Substitutions in a nanobody designed against a Prevotellaceae bifunctional nuclease

Target, the bifunctional nuclease from Prevotellaceae (possibly one domain of it): MCNVRLKFKGLSQILGSDNLVLAVLVDVAEQRQLVIPCDRHQAYQIRLRMDPNMLKERNDLLPEVLAELMPFSFLLTYRFEIYALHEGKYMSCLRNTETGEKKNIRCTDGILLSLITGMEIYADRGLMTKQSAEYNPNFTQMAVPVNVITDKMLEESLRKAIENENYELASSLRDELKKRHPKGDKPETN

Starting nanobody, numbered sequentially along the chain: QVQLQESGGGLVQAGGSLRLSCAASGTDLDFNVSGWYRQAPGKEREFVAAILVAGIALYADSVKGRFTISRDNAKNTVYLQMNSLKPEDTAVYYCAVPSPNSPYSGKNFYWGQGTQVTVSS

Predicted starting complex, target first:
């Protein structure tokens, strides 16, 4: 049952990586957080809506134009629900609160829509029990469940860290990969 | 407790202007939709204008081009600038903020007490 109300609190970078960005959602009691991976483009779109001074830069983008064209009563009919985690992806939908029908949406796009329109965010209670962590207001010391940050995401970030000669980050990423593969697999780098 | 307090209504001649204010407490207008509805005698309450969280303004067709909604985040206040007023704009104007949903329930609002706007010919 998706009955845990969440609020968006901000974006955080894991290990300082531009490619490992988390959207941080917090319950209304500010006790538990749920973190949603964002790629660089998704994070940029979210940042545009976090700054009230950027209205001119976003006002004619497709999501804003569509929101402006819809009747206000229609915009109030839906809520955004995050209901499961499947193979490293959060499953989420827009739920029509009058009919109960749903339309699946990518989780980061549902967050974006909430930032634009004020649409409420809810999460499944079972999902919050399994995937949430204690809320940390500083964001820089977040515990992230390993089943949300995939090996592929870590490997891509490691490759980019080496390309950019960020060897402190590369070492941290390599250590995380070693934790996940204590035997049988070889690290790609030294 | 959410409380909404309207002000700025009054009597004005057709063609004139008024600015309505709605001061909110118990909710942050930065993170909630807010807006204005109106109710003329013998009619149902109708939508006038709303401002979305990201700052997008929505208007009823009858007021487009004449009314402007805005929000002052520092004062937690939403405004309705009403220009080129017509006698048919005469109504009680209500500030509204949507209340939190629960699943499968209809949308509810927190309402202010209302402020009277009277436009004479």
């Amino acid at each position: 049952m998706c009955n845990v109300r969440l609020k968006f609190k901000g974006l955080s970078q894991i290990l300082g990586s531009d490619n490992l960005v988390l959207a941080v959602l917090v319950d209304v009691a500010e006790q538990r957080q749920l973190v949603i991976p964002c790629d660089r483009h998704q994070a940029y779109q979210i940042r545009l809506r976090m700054d009230p001074n950027m209205l001119k830069e976003r006002n004619d983008l497709l999501p804003e134009v569509l929101a402006e064209l819809m009747p206000f009563s229609f915009l109030l009919t839906y809520r955004f629900e995050i209901y499961a985690l499947h193979e490293g992806k959060y499953m989420s939908c827009l739920r029509n609160t009058e009919t109960g029908e749903k339309k699946n949406i990518r989780c980061t796009d549902g967050i974006l829509l909430s930032l634009i329109t004020g649409m409420e965010i809810y999460a499944d209670r079972g999902l919050m029990t399994k995937q949430s962590a204690e809320y940390n207001p500083n964001f820089t010391q977040m515990a992230v469940p390993v089943n949300v940050i995939t090996d592929k995401m870590l490997e891509e970030s490691l490759r980019k860290a080496i390309e950019n000669e960020n060897y402190e980050l590369a070492s941290s990423l390599r250590d995380e990969l070693k934790k996940r593969h204590p035997k049988g697999d070889k690290p790609e780098t030294n | 407790q959410v409380q909404l307090q309207e002000s700025g209504g009054g009597l004005v001649q057709a063609g004139g202007s008024l600015r309505l204010s709605c001061a909110a407490s118990g909710t942050d207008l930065d993170f909630n939709v807010s807006g204005w509805y109106r109710q003329a005698p013998g009619k149902e309450r109708e939508f006038v204008a709303a401002i979305l969280v990201a700052g997008i303004a929505l208007y009823a067709d009858s007021v487009k081009g004449r009314f402007t909604i805005s929000r002052d985040n520092a004062k937690n206040t939403v405004y309705l600038q009403m220009n080129s007023l017509k006698p048919e704009d005469t109504a009680v104007y209500y500030c509204a903020v949507p209340s939190p949903n629960s699943p499968y329930s209809g949308k509810n609002f927190y309402w202010g007490q209302g402020t009277q706007v009277t436009v004479s010919s």

All structures and outcomes here are computed rather than measured, and each verdict on binding rests on how the predicted interface is rated.

Trial 1. Y104→T, in the binder's CDR3, leaves the design about as likely to bind as the start, by the model. The tyrosine lies against target R95 and G100, whereas threonine keeps no consistent contact, and binder P103 also loses touch with target R79. These contacts appear to contribute little at this stage. The substitution is not kept.

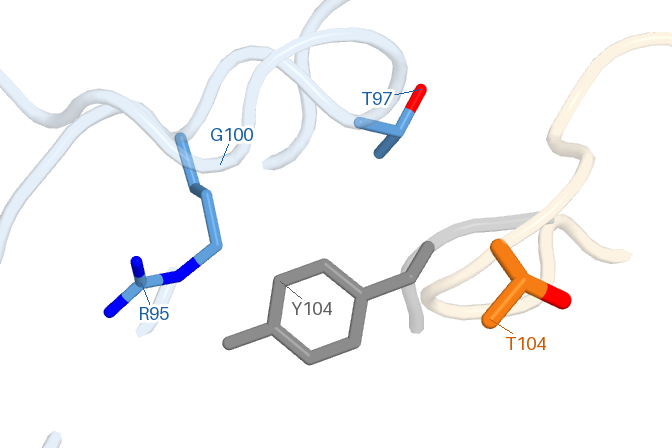
Y104→T near target R95, T97 and G100, with the old side chain in gray, the new one in orange and target residues in blue. Dashes in these pictures mark polar contacts in a single prediction; the discussion ignores those that don't recur across predictions.

Trial 2. With P100→Y in CDR3, the model finds the design less likely to bind. The proline rests against R5 on a target strand, and the tyrosine variant cannot be placed reliably. The ring may be too bulky for this spot, though there are no dependable contacts to confirm that. P100 stays.

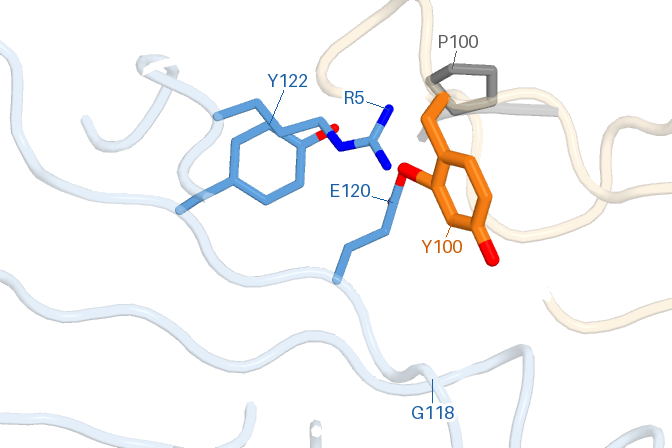
P100→Y with target R5, G118, E120 and Y122.

Trial 3. G55→W, in CDR2, makes no appreciable difference to the predicted likelihood of binding. Glycine only grazes the target's helical L55, while tryptophan settles against it. Meanwhile the backbone of binder A54 loses its hydrogen bond to target R58, so the gain and the loss may cancel. The starting design is retained.

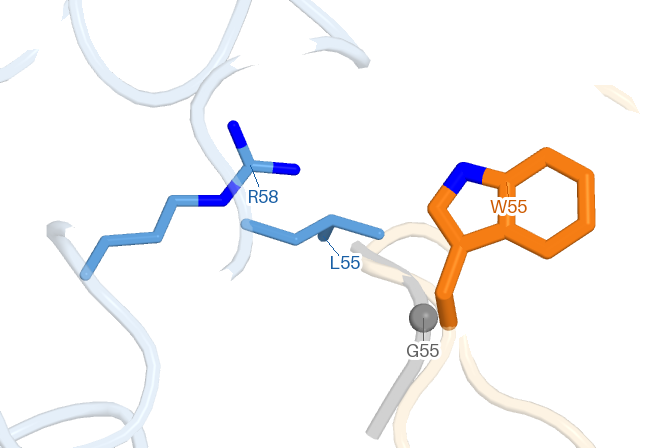
G55→W with target L55 and R58.

Trial 4. N101→Y, S102→R, P103→G and Y104→D together rewrite the middle of CDR3, and the result is far less likely to bind, by the model. In the original loop, the N101 backbone hydrogen-bonds to target E120 and Y122, S102 and P103 meet target R79, and Y104 reaches target R95 and G100. The variant has no dependable binding geometry. An arginine near R79 and a more flexible backbone are both plausible liabilities, but neither is tested alone. The set is discarded.

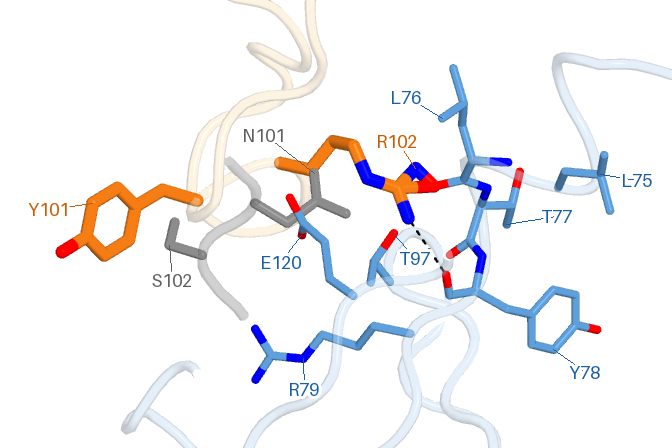
N101→Y and S102→R with target residues including L76, R79, T97 and E120.

Trial 5. After V53→L in CDR2, the design is neither more nor less likely to bind in the model. Valine touches target T117 and G118, where a helix gives way to a loop. The longer leucine keeps G118 but exchanges T117 for L115, suggesting that extra reach only relocates the contact. Valine remains.

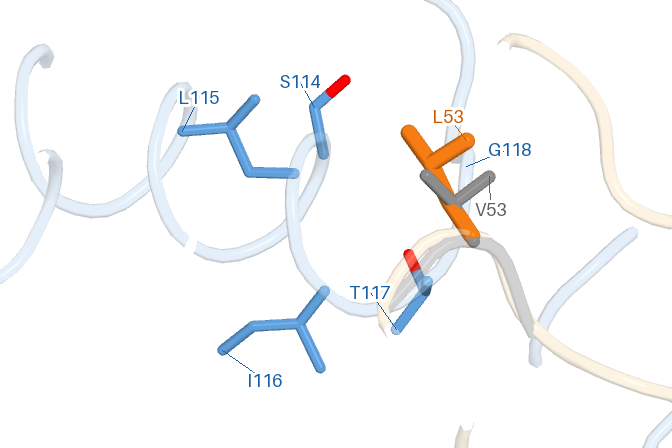
V53→L with target L115, I116, T117 and G118.

Trial 6. K107→I, in CDR3, leaves the modelled chance of binding essentially level. Both side chains lie against L76 on a target helix. The hydrocarbon stretch of lysine presumably already provides the nonpolar surface that isoleucine offers, and the substitution is not adopted.

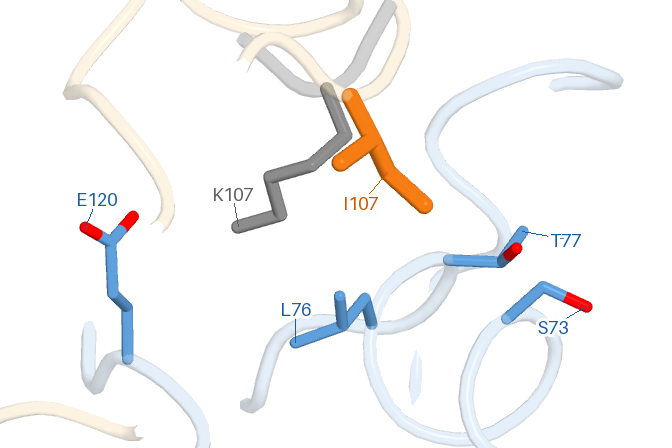
K107→I with target S73, L76, T77 and E120.

Trial 7. The combination of N32→Q in CDR1, I56→F in CDR2, and S99→F and P103→I in CDR3 is predicted to be much less likely to bind. Binder N32 and S99 only brush target R5 and E120, respectively, while I56 sits against the target's helical E64 and E68, and P103 against its R79. The model finds no convincing arrangement for the variant. The added bulk could crowd the interface, but no single substitution can be blamed, and none is kept.

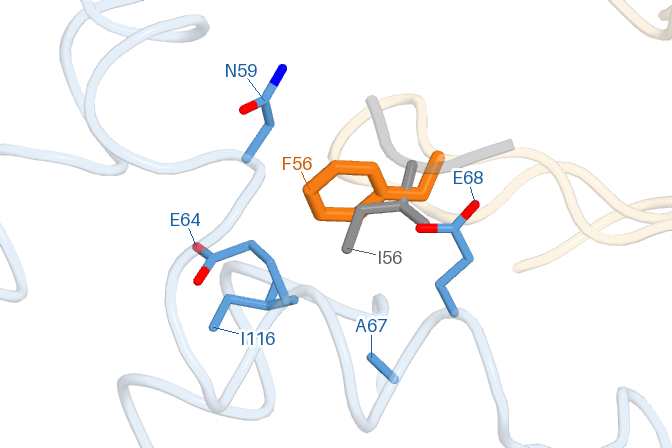
I56→F with target N59, E64, A67, E68 and I116.

Trial 8. L52→I, in CDR2, makes the design far less likely to bind, by the model. Leucine nestles among target F72, L75 and T117, a largely nonpolar helical patch, and with isoleucine the complex is no longer predicted with confidence. The two residues match in size and are both hydrophobic, so shape is the probable cause. Isoleucine branches next to the backbone, which may spoil the fit or distort the loop. L52 stays.

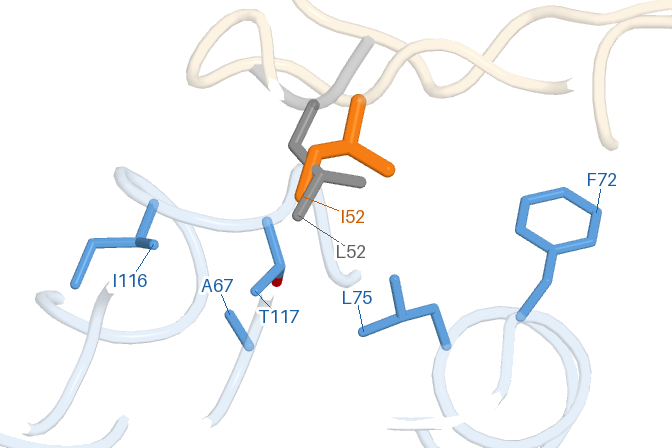
L52→I with target A67, F72, L75, I116 and T117.

Trial 9. With V53→P in CDR2, the design is more likely to bind, by the model. Proline touches the same target residues as valine, T117 and G118, and binder L52 actually loses its contact with target F72. The contacts therefore do not explain the gain. One possibility is that the proline ring holds CDR2 in a suitable shape, which leucine in trial 5 would not do. This becomes the best design so far.

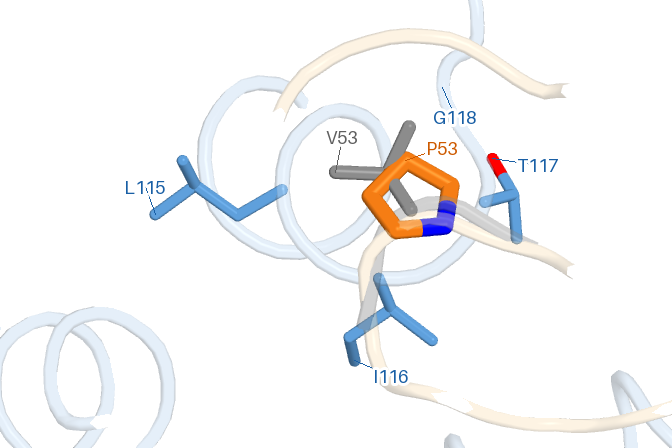
V53→P with target L115, I116, T117 and G118.

Trial 10. N32→Y, in CDR1, yields a design that the model considers less likely to bind than the best design so far. Asparagine scarcely reaches target R5, whereas tyrosine both lies against it and forms a hydrogen bond with it. That looks favorable locally, so the contacts leave the decline unexplained. N32 is retained.

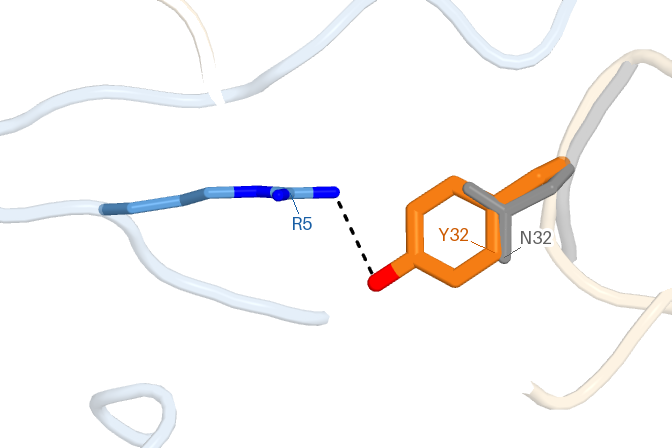
N32→Y with target R5.

Trial 11. L58→H, in CDR2, makes binding more likely in the model. Leucine contacts the target's helical E68 and F72. Histidine preserves both, extends to target L75 and hydrogen-bonds to the backbone of target A67. Binder L52 also regains target F72, although the A54 backbone gives up its hydrogen bond to target R58. A flat ring with polar nitrogens seems well suited to a site where nonpolar side chains adjoin an accessible backbone group. H58 joins P53 in the best design so far.

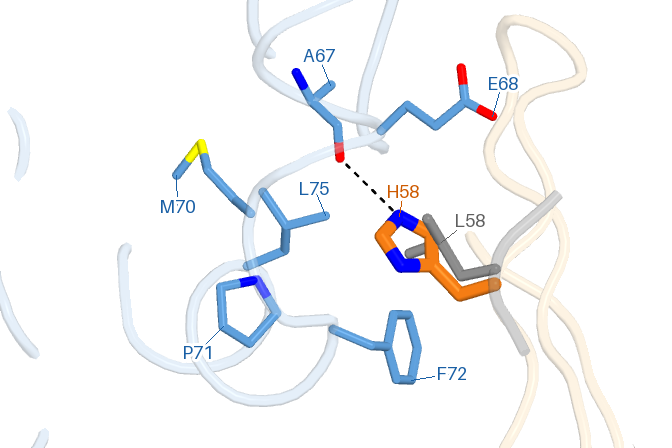
L58→H with target residues including A67, E68, F72 and L75.

Trial 12. Y104→T, now made in the design carrying P53 and H58, leaves it about as likely to bind, by the model. Here the CDR3 tyrosine touches only target G100, and threonine again finds no lasting partner. As in trial 1, the ring appears dispensable in this version of the loop, but removing it brings no benefit. Y104 stays.

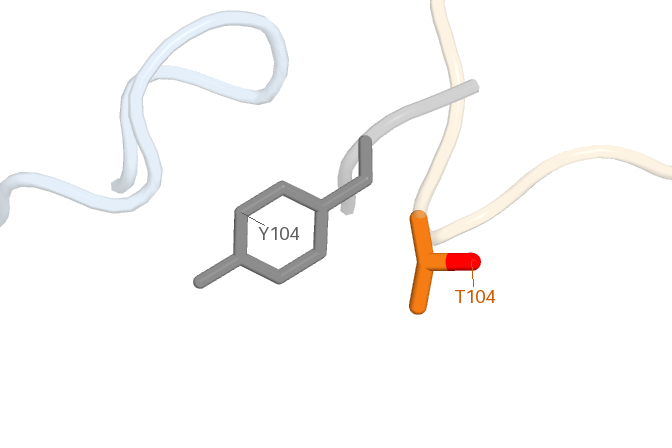
Y104→T, with the old binder laid onto the new pose and no target residue near enough to be drawn.

Trial 13. V33→L in CDR1, A50→L in CDR2, and P98→F and S102→Y in CDR3 give a design that is far less likely to bind, by the model. Binder L33 loses the contact valine has with target F72 and only skims target L75, L76, T117 and G118, while L50 still meets F72. In CDR3, F98 lies more firmly against target L76, and Y102 against target R79 and Y122. However, binder L52 and H58 both lose F72, and P103 loses R79. The larger side chains may prop the binder away from F72, though their individual effects cannot be separated. All are dropped.

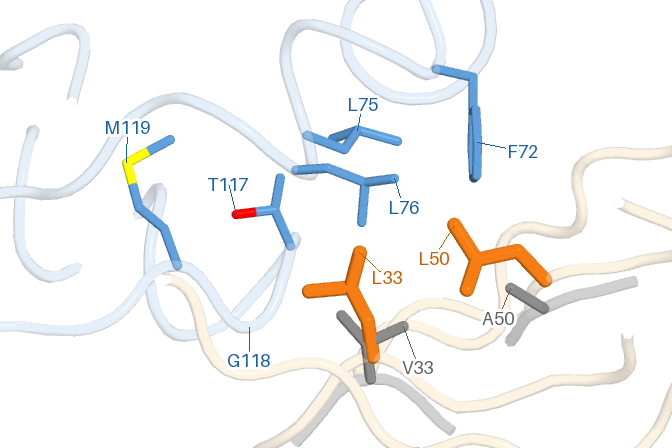
V33→L and A50→L with target residues including F72, L75, L76 and T117.

Trial 14. P100→D, P103→E, S105→G and G106→R, all in CDR3, produce a design that the model rates more likely to bind. Where proline simply rests against target R5, D100 forms a salt bridge with it, despite the like charge of target E120 nearby. Serine at 105 only grazes the target's loop residue T97, but G105 hydrogen-bonds to it, including backbone to backbone. E103 gives up proline's contacts with target R79 and R95, and R106 makes only a marginal new approach to target E98.

Elsewhere, binder S102 gains contact with target N3 and a backbone hydrogen bond to target R79, Y104 moves against R79, and K107 leaves target L76. The loop appears to resettle along the target's strands with better polar pairing, though no substitution can be credited individually. All four are carried into the best design so far.

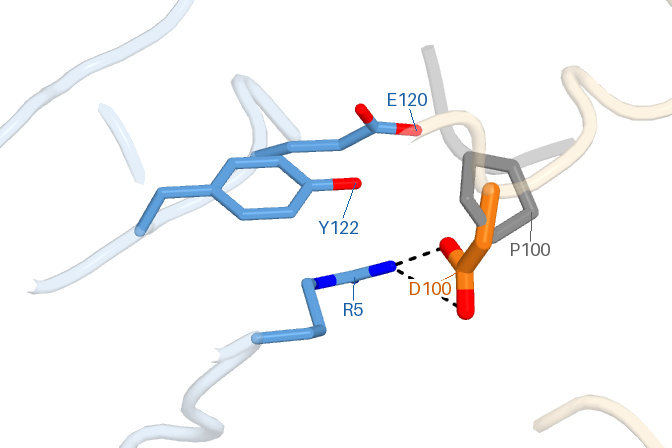
P100→D with target R5, E120 and Y122.

Trial 15. A54→D, in CDR2, leaves the design less likely to bind, by the model. Like alanine, aspartate lies against target I116 and shares a backbone hydrogen bond with it. The new residue adds a salt bridge and a backbone hydrogen bond to target R58, but brings its charge close to target E64. In CDR3, N101 loses its hydrogen bond to target Y122, and S102 loses target N3 and R79. Repulsion and these distant losses may outweigh the new ion pair. A54 is retained.

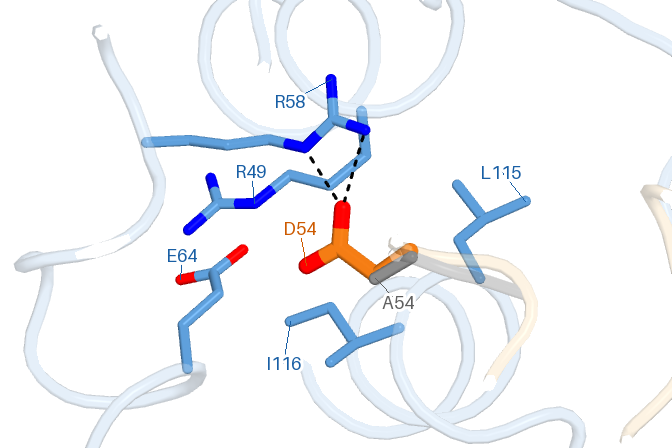
A54→D with target R49, R58, E64, L115 and I116.

Trial 16. When A50→K and P53→G in CDR2 are combined with D100→N and G105→T in CDR3, the design is much less likely to bind in the model. No reliable complex emerges, so the explanation rests on the earlier contacts. Lysine would place a long, charged side chain at target F72, and glycine removes the ring beside target T117 and G118. Asparagine cannot form the salt bridge with target R5, and threonine may disturb the backbone pairing with target T97. Any of these could contribute, and the set is not kept.

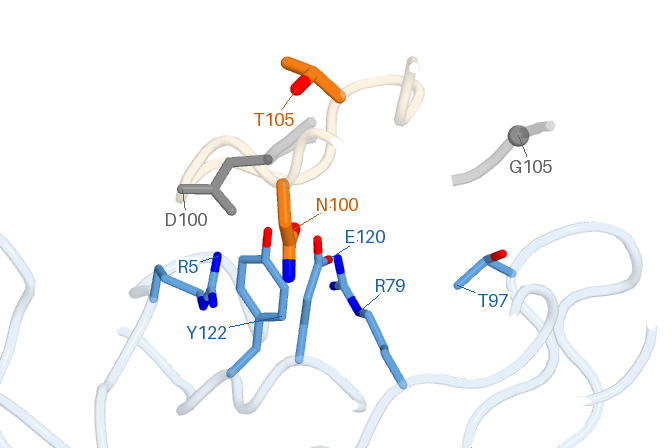
D100→N and G105→T, with the variant laid onto the earlier design's pose, near target R5, R79, T97, E120 and Y122.

Trial 17. A57→T, in CDR2, leaves the design roughly as likely to bind, by the model. Alanine has no persistent contact with the target, and threonine only just reaches target E68. The position seems peripheral to the interface, and alanine stays.

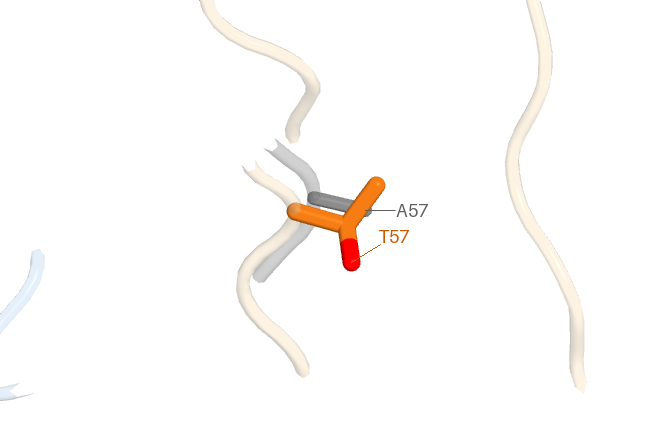
A57→T, with no target residue close enough to be drawn.

The best design overall comes from trial 14 and carries V53→P, L58→H, P100→D, P103→E, S105→G and G106→R. By the model, it is far more likely to bind than the start, and its interface is predicted with confidence.

Final nanobody: QVQLQESGGGLVQAGGSLRLSCAASGTDLDFNVSGWYRQAPGKEREFVAAILPAGIAHYADSVKGRFTISRDNAKNTVYLQMNSLKPEDTAVYYCAVPSDNSEYGRKNFYWGQGTQVTVSS

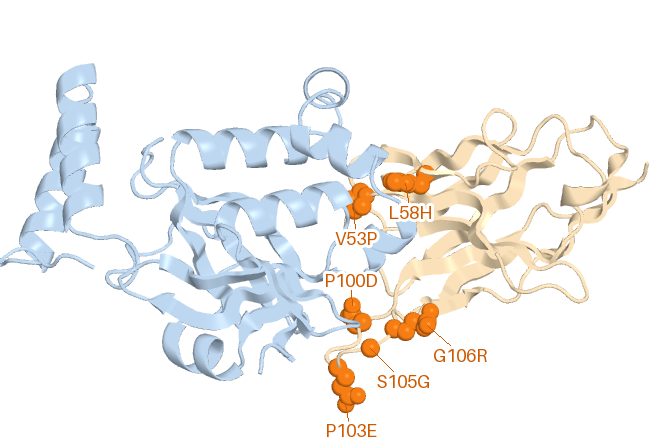
The whole final complex, with the target in pale blue, the binder in pale orange and the side chains that differ from the start as orange spheres.

On the target's helical surface, the predictions favor a close, mostly nonpolar fit. Binder V33, framework F47, A50 and H58 gather around target F72, with H58 also bonding to the target's A67 backbone. Binder I56 lies along target E64, A67 and E68, and F109 covers target L76. Around target I116, T117 and G118, the preferred binder residues are leucine at 52, proline at 53 and a small, uncharged alanine at 54.

Along the target's strands and neighboring loops, the predictions favor polar pairing from CDR3. In the final model, binder D100 forms a salt bridge with target R5, and K107 with target E120. The backbones of binder N101, S102 and G105 hydrogen-bond to target Y122, R79 and T97, respectively. Binder Y104, dispensable in the earlier loop, now hydrogen-bonds to target E81 and R95, although its importance in this setting is untested.

The predictions disfavor isoleucine at binder position 52, aspartate at 54, tyrosine at 32 or 100, and sets of substitutions that add bulk around target F72. An added contact or salt bridge does not guarantee a better prediction, and it is best judged alongside what the rest of the interface keeps or loses.